User: What chemical problem does this site on coenzyme PQQ synthesis protein D (PqqD) from Cyclonatronum pose for an antibody Fv?

Target: MSHPKISDIIKQRPNFASEPVNGERILVPVRGRMAEFNTMLTLNPSASVLWEAINEQTTIESLVEALTNKYEVDRETARADVNEFIDELHTFMTSVPN

Starting Fv: VH: QVQLQESGPGLVAPSQSLSITCTVSGFSDRKYKINWVRQPPGKGLEWLGMILNMDIMAYNSALKSRLSISKDNSKSQVFLKMNSLHTDDTARYYCAREDDGTLIYWGQGTTVTVSS VL: DIVLTQSPASLSASVGETVTITCRASGNLDDYVAWYQQKQGKSPQLLVYYTDNLADGVPSRFSGSGSGTQYSLKINSLQPDDFGSYYCQHSLFSFTFGGGTKLEIK

Predicted structure:
Amino acid sequence: MSHPKISDIIKQRPNFASEPVNGERILVPVRGRMAEFNTMLTLNPSASVLWEAINEQTTIESLVEALTNKYEVDRETARADVNEFIDELHTFMTSVPN
Amino acid sequence: QVQLQESGPGLVAPSQSLSITCTVSGFSDRKYKINWVRQPPGKGLEWLGMILNMDIMAYNSALKSRLSISKDNSKSQVFLKMNSLHTDDTARYYCAREDDGTLIYWGQGTTVTVSS
Amino acid sequence: DIVLTQSPASLSASVGETVTITCRASGNLDDYVAWYQQKQGKSPQLLVYYTDNLADGVPSRFSGSGSGTQYSLKINSLQPDDFGSYYCQHSLFSFTFGGGTKLEIK
Repeated sequence: MSHPKISDIIKQRPNFASEPVNGERILVPVRGRMAEFNTMLTLNPSASVLWEAINEQTTIESLVEALTNKYEVDRETARADVNEFIDELHTFMTSVPN
Repeated sequence: QVQLQESGPGLVAPSQSLSITCTVSGFSDRKYKINWVRQPPGKGLEWLGMILNMDIMAYNSALKSRLSISKDNSKSQVFLKMNSLHTDDTARYYCAREDDGTLIYWGQGTTVTVSS
Repeated sequence: DIVLTQSPASLSASVGETVTITCRASGNLDDYVAWYQQKQGKSPQLLVYYTDNLADGVPSRFSGSGSGTQYSLKINSLQPDDFGSYYCQHSLFSFTFGGGTKLEIK
């Protein structure tokens, strides 16, 4: 595991139920502190591709490749989008300040 | 300086849909998060949802079935759509920019009245 | 679902008095509590974040405290400009607001 935020996301993943709906993906907290709150996330189609690509072998660059293989996007733009996605998802799933 | 301004329909009939636009201006990057909050006349604040970025939205689960939040970065606009309106949805609707988990910048709000 | 209950719902006080407003949660908020002031006819303004940190420009006569399920906002030596409504908020995950406290001049 090379990216600490990706590792944290993987650890939190069992605390969420994931279901595709109308081309998007809904994440619902199902255990832990977040399940005490009545909030859910919606991921758009490109975020759903990234979500499904996360595993123990995932790096930022493997996520960039997942986007560039599926969409007409240059690599620098894809990297910016991946980093932003990872940062925001990590913050929400782990409640880590900063 | 960051400024937010809501633009909405004013008066809407029950069972119809509401669309409100939040226009964001200032020198901020594209990492801002916009929250939607409403306030019925003479009542308190109710959080509706937020857009974390173009890819990720969060919603008050009690209202999720009727809400959709989206963003157009090219126009610096965030949109709130609410379906199946009731008279109880009459409120002042605010957009507010979150920084580090708190709502620091608020628009002036726009009043939406749901009435026949 | 997390519910935030503010007490009191309203109060009257004189300039110079000290008041305390409370916010009780139905579950642990882990110190992610913000307080907002809303003056009559205006948008809300942030006062306190993460339980006890004052937002920029907020006078030190405001203070926040609490932990777990109970949090408080204290206003020392009330000034004329302090009258209005106050809201607590769970500032992470649910973003649920308390019902508000209206502070009126006596």

Advisor: The site mixes exposed strand backbone, hydrophobic side chains and charges, so a binder must cover greasy surface while satisfying the polar groups beside it. Initially, VH CDR-H2 pairs with the target strand around T42, while VL gathers around target F37. Numbering is sequential along each chain. All structures and binding effects here are predictions from modelled interfaces, not measurements.

User: What does VL S94→Y do in CDR-L3?

Advisor: Predicted binding is improved, making this variant the incumbent. Serine touched target F37, whereas tyrosine has no stable partner. VL D1 gains a hydrogen bond to target N38 as VH S61 loses one, and VL F93 reaches target V96. The benefit may be indirect, but the contacts do not establish its cause.

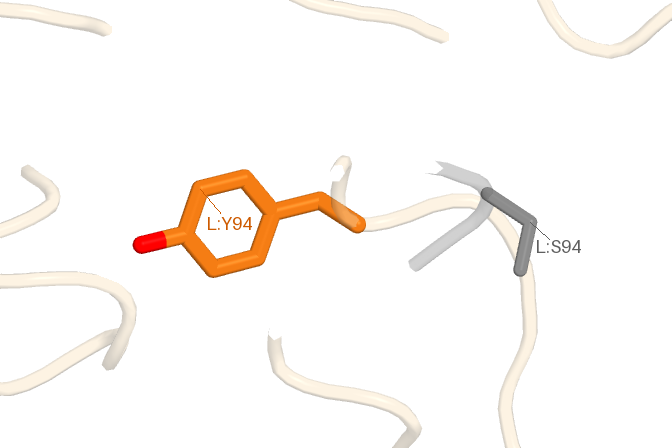
VL S94→Y, with the old binder overlaid on the new pose, the old side chain gray and the new orange; target residues, blue in close-ups, are too distant to appear. In every panel, a dashed line is a polar contact in that particular model; the text counts only contacts that most of the models share.

User: And VL D30→S in CDR-L1?

Advisor: Predicted binding is sharply reduced, and the incumbent stays. Aspartate formed a salt bridge with target R33 and touched P97. The variant cannot be placed reliably on the target, plausibly because neutral serine cannot replace that charge pairing.

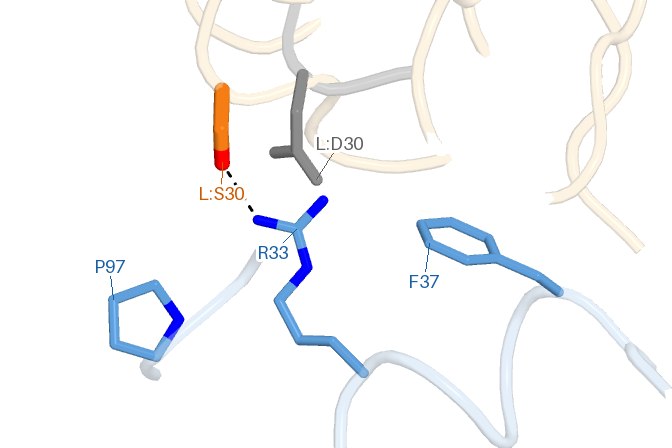
VL D30→S with target R33, F37 and P97.

User: What about VH L52→P in CDR-H2?

Advisor: The predicted effect is strongly negative, so leucine remains. It rested against target E88, while the proline variant has no dependable binding mode. Proline removes a backbone NH and restricts the chain, which may distort the loop that pairs with the target strand.

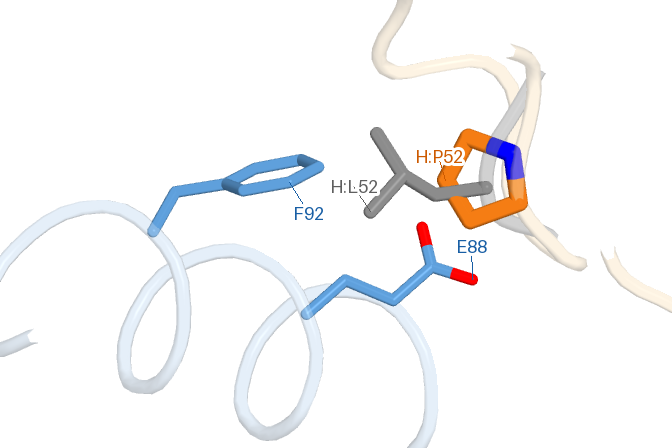
VH L52→P with target E88 and F92.

User: How do VH I56→Q and VL Y32→F fare together?

Advisor: They are predicted to destabilize the complex greatly and are dropped. VH I56 nestled among target L41, L43 and F85, and VL Y32 touched target P97; the new arrangement is uncertain. Putting a polar amide in a hydrophobic patch seems the likelier problem, though neither mutation is isolated.

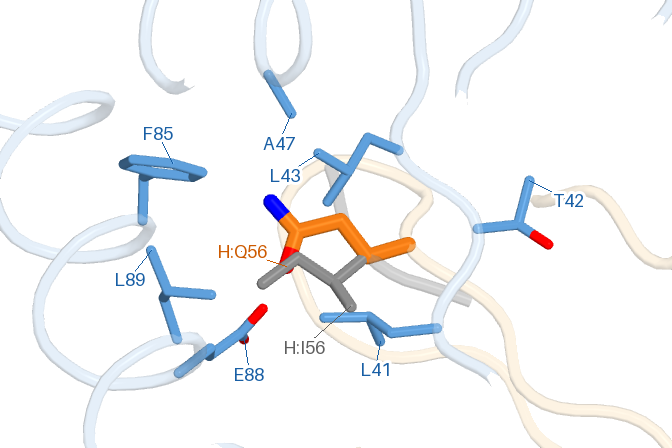
VH I56→Q with target L41, L43, F85 and their neighbors.

User: What happens with VH K33→N and VL F95→Y?

Advisor: Predicted binding is reduced, so neither is kept. In CDR-H1, lysine's salt bridge to target E88 gives way to a glancing contact from the shorter, neutral asparagine. VL position 95 makes no lasting contact either way. That points toward the lost charge pair, without proving it.

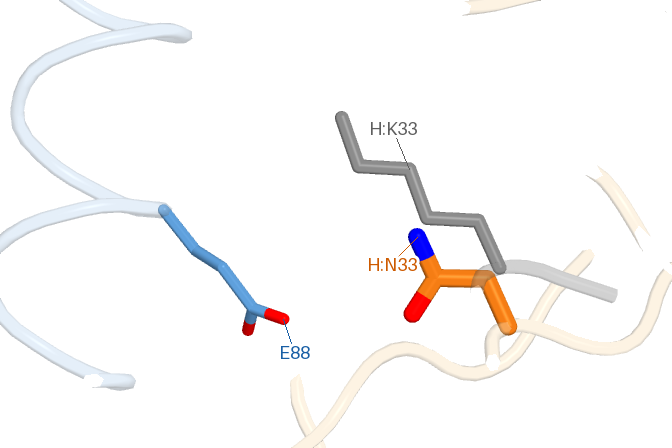
VH K33→N with target E88.

User: And VH R30→M with VL F93→Q?

Advisor: The predicted effect is strongly negative, and the incumbent stands. VH R30 had no regular partner, but VL F93 lay against target M34, F37, F92 and V96. No reliable complex emerges. Glutamine probably suits that greasy cluster poorly, although the VH mutation could contribute.

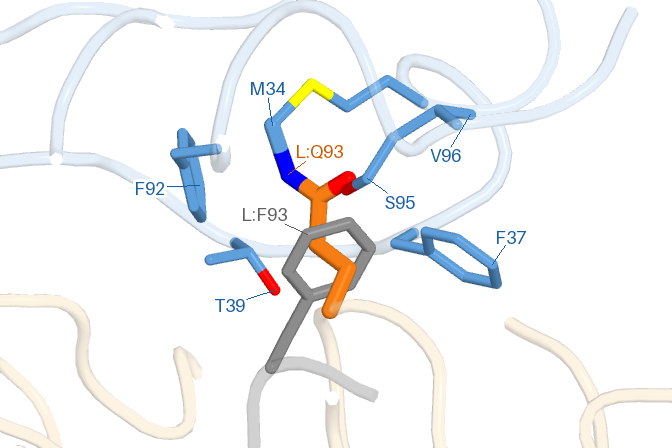
VL F93→Q with target M34, F37, F92, V96 and nearby residues.

User: What about VH K33→Y with VH M57→Q?

Advisor: Predicted binding is greatly reduced, and both are discarded. VH K33 paired with target E88, while VH M57 contacted target T42 and shared a backbone hydrogen bond with it. The new geometry is unresolved. Glutamine could retain that bond but tyrosine lacks the charge, making position 33 the likelier suspect.

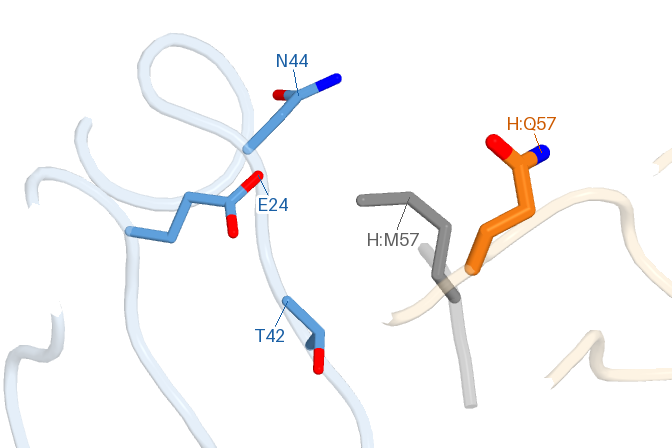
VH M57→Q with target E24, T42 and N44.

User: What does VH K33→E do alone?

Advisor: It is predicted to destabilize the complex severely, so lysine stays. Although the variant's placement is uncertain, an acid replacing the partner of target E88 would probably turn attraction into repulsion. Every variant tried at this position fits a preference for positive charge.

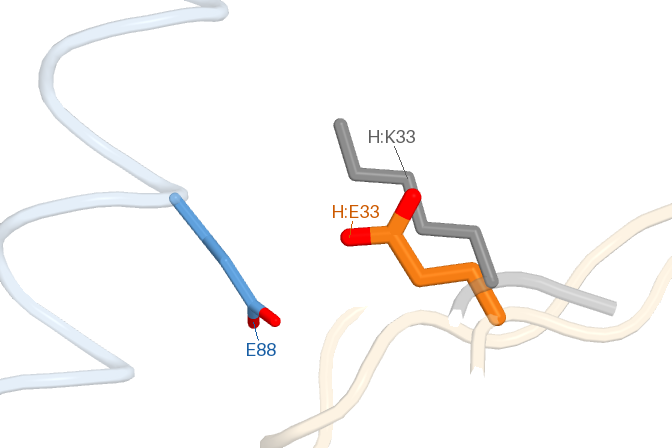
VH K33→E with target E88.

User: How about VH I56→S with VH Y59→K?

Advisor: The predicted effect is heavily negative, and neither carries forward. Isoleucine covered target L41, L43 and F85, while tyrosine only grazed T42. No trustworthy structure results. Small, polar serine probably leaves the hydrophobic patch unfilled, but the added lysine may also matter.

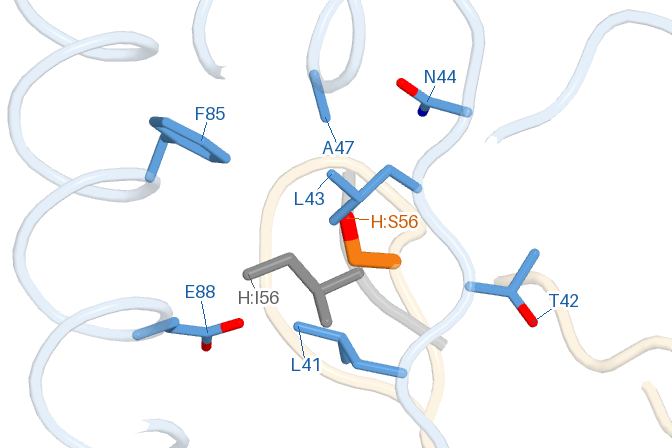
VH I56→S with target L41, L43, F85 and surrounding residues.

User: And VH L52→I?

Advisor: Predicted binding is greatly improved, giving a new incumbent. Both isomers lean on target E88. Elsewhere, VH R30 gains a salt bridge to target E84, VH N53 hydrogen-bonds to that residue's backbone, and VL L29 reaches target F37. Beta-branched isoleucine favors extended backbone and may seat CDR-H2 better than leucine or proline.

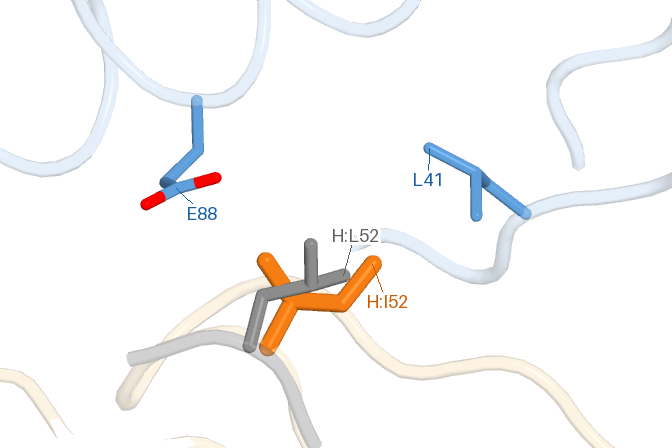
VH L52→I with target L41 and E88.

User: What comes of VH I52→L with VL F93→P?

Advisor: Predicted binding is sharply reduced, so the incumbent holds. VH position 52 still touches target E88. Where phenylalanine met target R33, M34, F37 and T39, proline reaches only M34 and S95. That smaller footprint may hurt, but undoing the isoleucine mutation could itself explain a large loss.

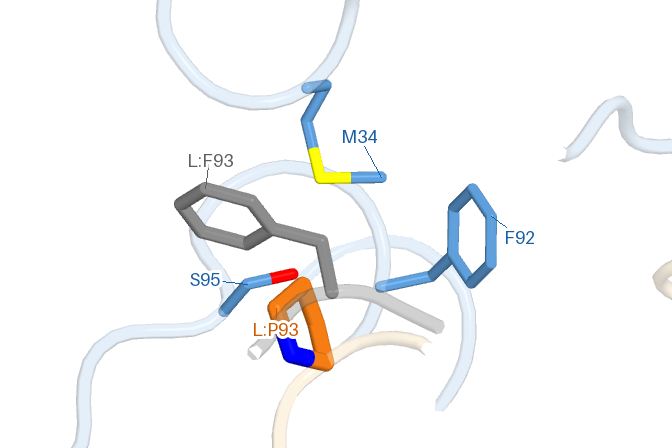
VL F93→P, with the old binder overlaid on the new pose, beside target M34, F92 and S95.

User: What about VH R30→Y in CDR-H1?

Advisor: It is predicted to destabilize the complex substantially, and arginine is retained. In this incumbent, arginine forms salt bridges with target D81 and E84. The tyrosine variant has no well-defined placement, plausibly because a neutral ring cannot complement that acidic helix face.

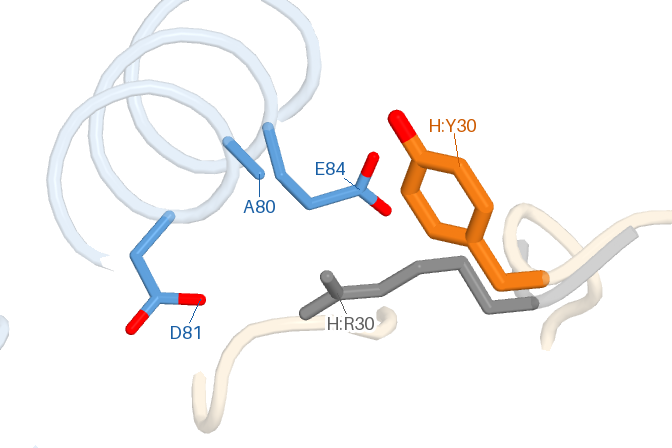
VH R30→Y with target A80, D81 and E84.

User: And VL Y32→R with VL Y94→G?

Advisor: The predicted effect is positive, and both join the incumbent. Arginine hydrogen-bonds to the backbone of target S95, where tyrosine had no steady contact. VL Y94 had come to engage target F37 and T39; glycine only brushes T39 and F92. Meanwhile, VH M50 and I52 reach target F92, though VH N53 and D55 each lose a hydrogen bond. The new bond, a closer fit from reduced bulk, or both could be responsible.

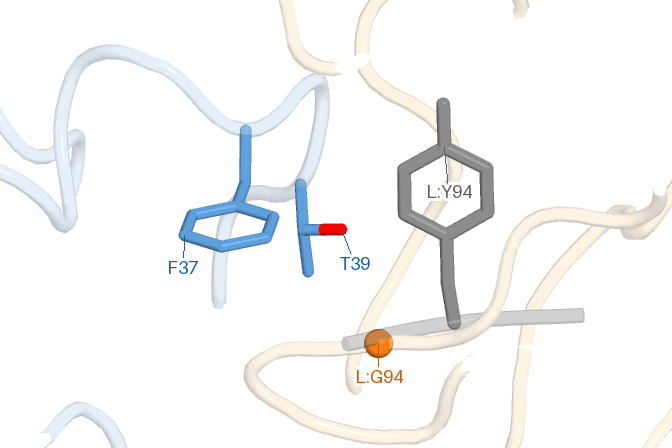
VL Y94→G with target F37 and T39.

User: What does VL N53→S do in CDR-L2?

Advisor: Predicted binding is essentially unchanged, and asparagine stays. Neither side chain consistently meets the target, so this small polar exchange probably has little to influence.

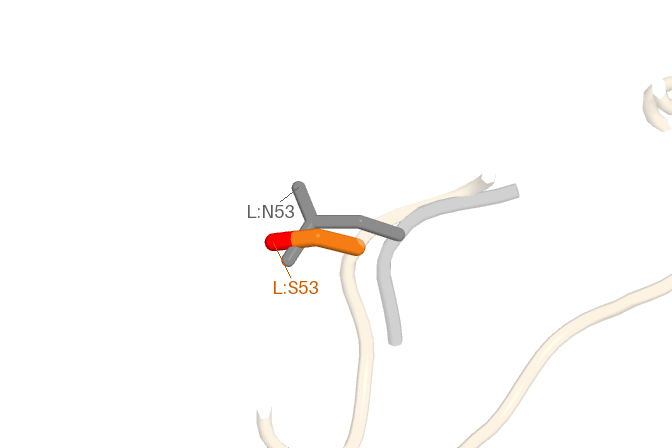
VL N53→S, with no target residue close enough to draw.

User: How do VH D55→M and VL L92→M fare?

Advisor: Together they are predicted to stabilize the complex and become the incumbent. VH M55 gives up aspartate's side-chain hydrogen bond to target N44 but keeps the backbone bond, extending its contacts beyond N44 and A47 to D81, E84 and F85. Added coverage and one less negative charge near those acids may help. VL M92 preserves leucine's contact with target F37 and backbone bond to S95, and its share cannot be separated.

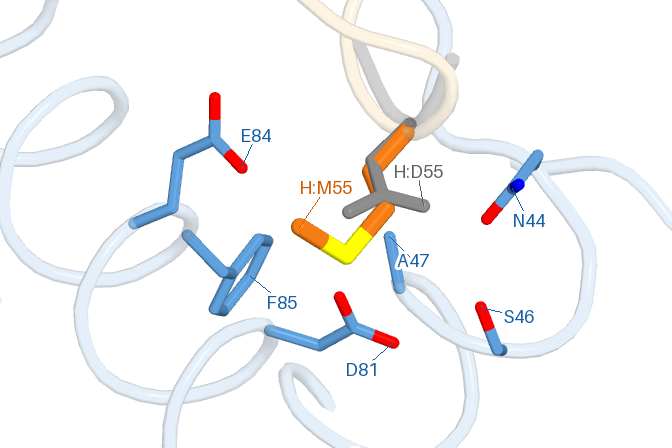
VH D55→M with target N44, S46, A47, D81, E84 and F85.

User: And VL F93→L?

Advisor: The predicted effect is roughly neutral, so phenylalanine remains. Leucine keeps target M34, F37, F92 and the backbone hydrogen bond to T39, adding V96 while losing side-chain contact with P29, T39 and L41. Hydrophobic bulk therefore seems sufficient without an aromatic ring.

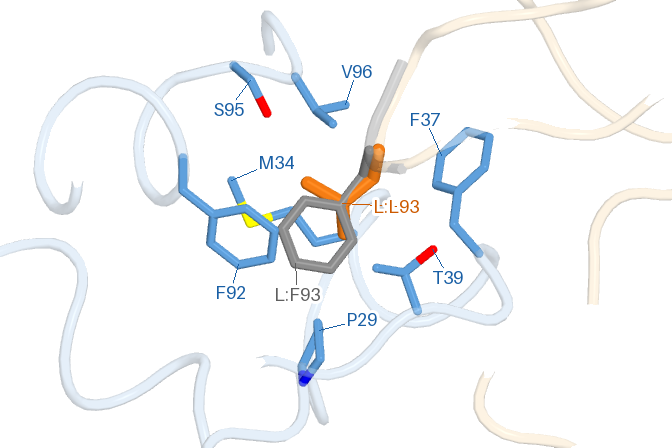
VL F93→L with target M34, F37, T39, F92, V96 and their neighbors.

User: Which design is best overall?

Advisor: The incumbent carrying VH L52→I and D55→M with VL Y32→R, L92→M and S94→G. Its predicted binding is greatly improved over the start, and its interface is modelled with confidence.

Final Fv: VH: QVQLQESGPGLVAPSQSLSITCTVSGFSDRKYKINWVRQPPGKGLEWLGMIINMMIMAYNSALKSRLSISKDNSKSQVFLKMNSLHTDDTARYYCAREDDGTLIYWGQGTTVTVSS VL: DIVLTQSPASLSASVGETVTITCRASGNLDDRVAWYQQKQGKSPQLLVYYTDNLADGVPSRFSGSGSGTQYSLKINSLQPDDFGSYYCQHSMFGFTFGGGTKLEIK

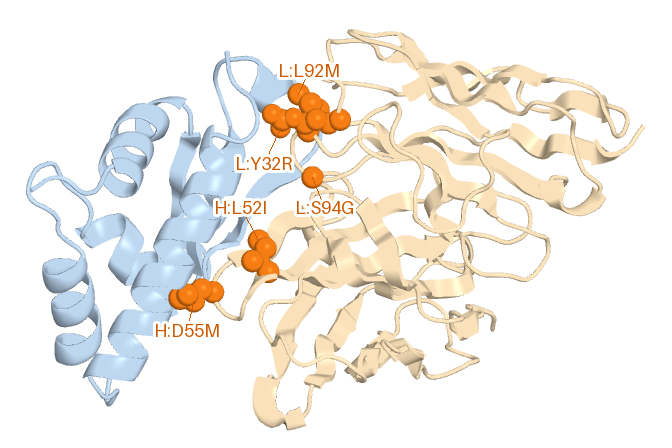
The whole final complex, with the target pale blue, the binder pale orange and side chains differing from the start as orange spheres.

User: What does this target want from a binder?

Advisor: The predictions favor backbone pairing of VH positions 55, 57 and 59 with target N44, T42 and M40, flanked by hydrophobic side chains. These are isoleucine at VH 52 and 56, against the helix bearing target F85, E88 and F92, and phenylalanine or leucine at VL 93, against target M34, F37 and F92.

They also favor complementary charges: VH K33 for target E88 and VL D30 for target R33. VH R30 is worth keeping near the acidic helix, although its salt bridges are not evident in the final model. VH M55 with VL M92, and VL R32 with G94, are supported only as pairs.

The changes to avoid are proline at VH 52, loss or reversal of those charges and, on evidence from paired mutations, polar side chains at VH 56 or VL 93.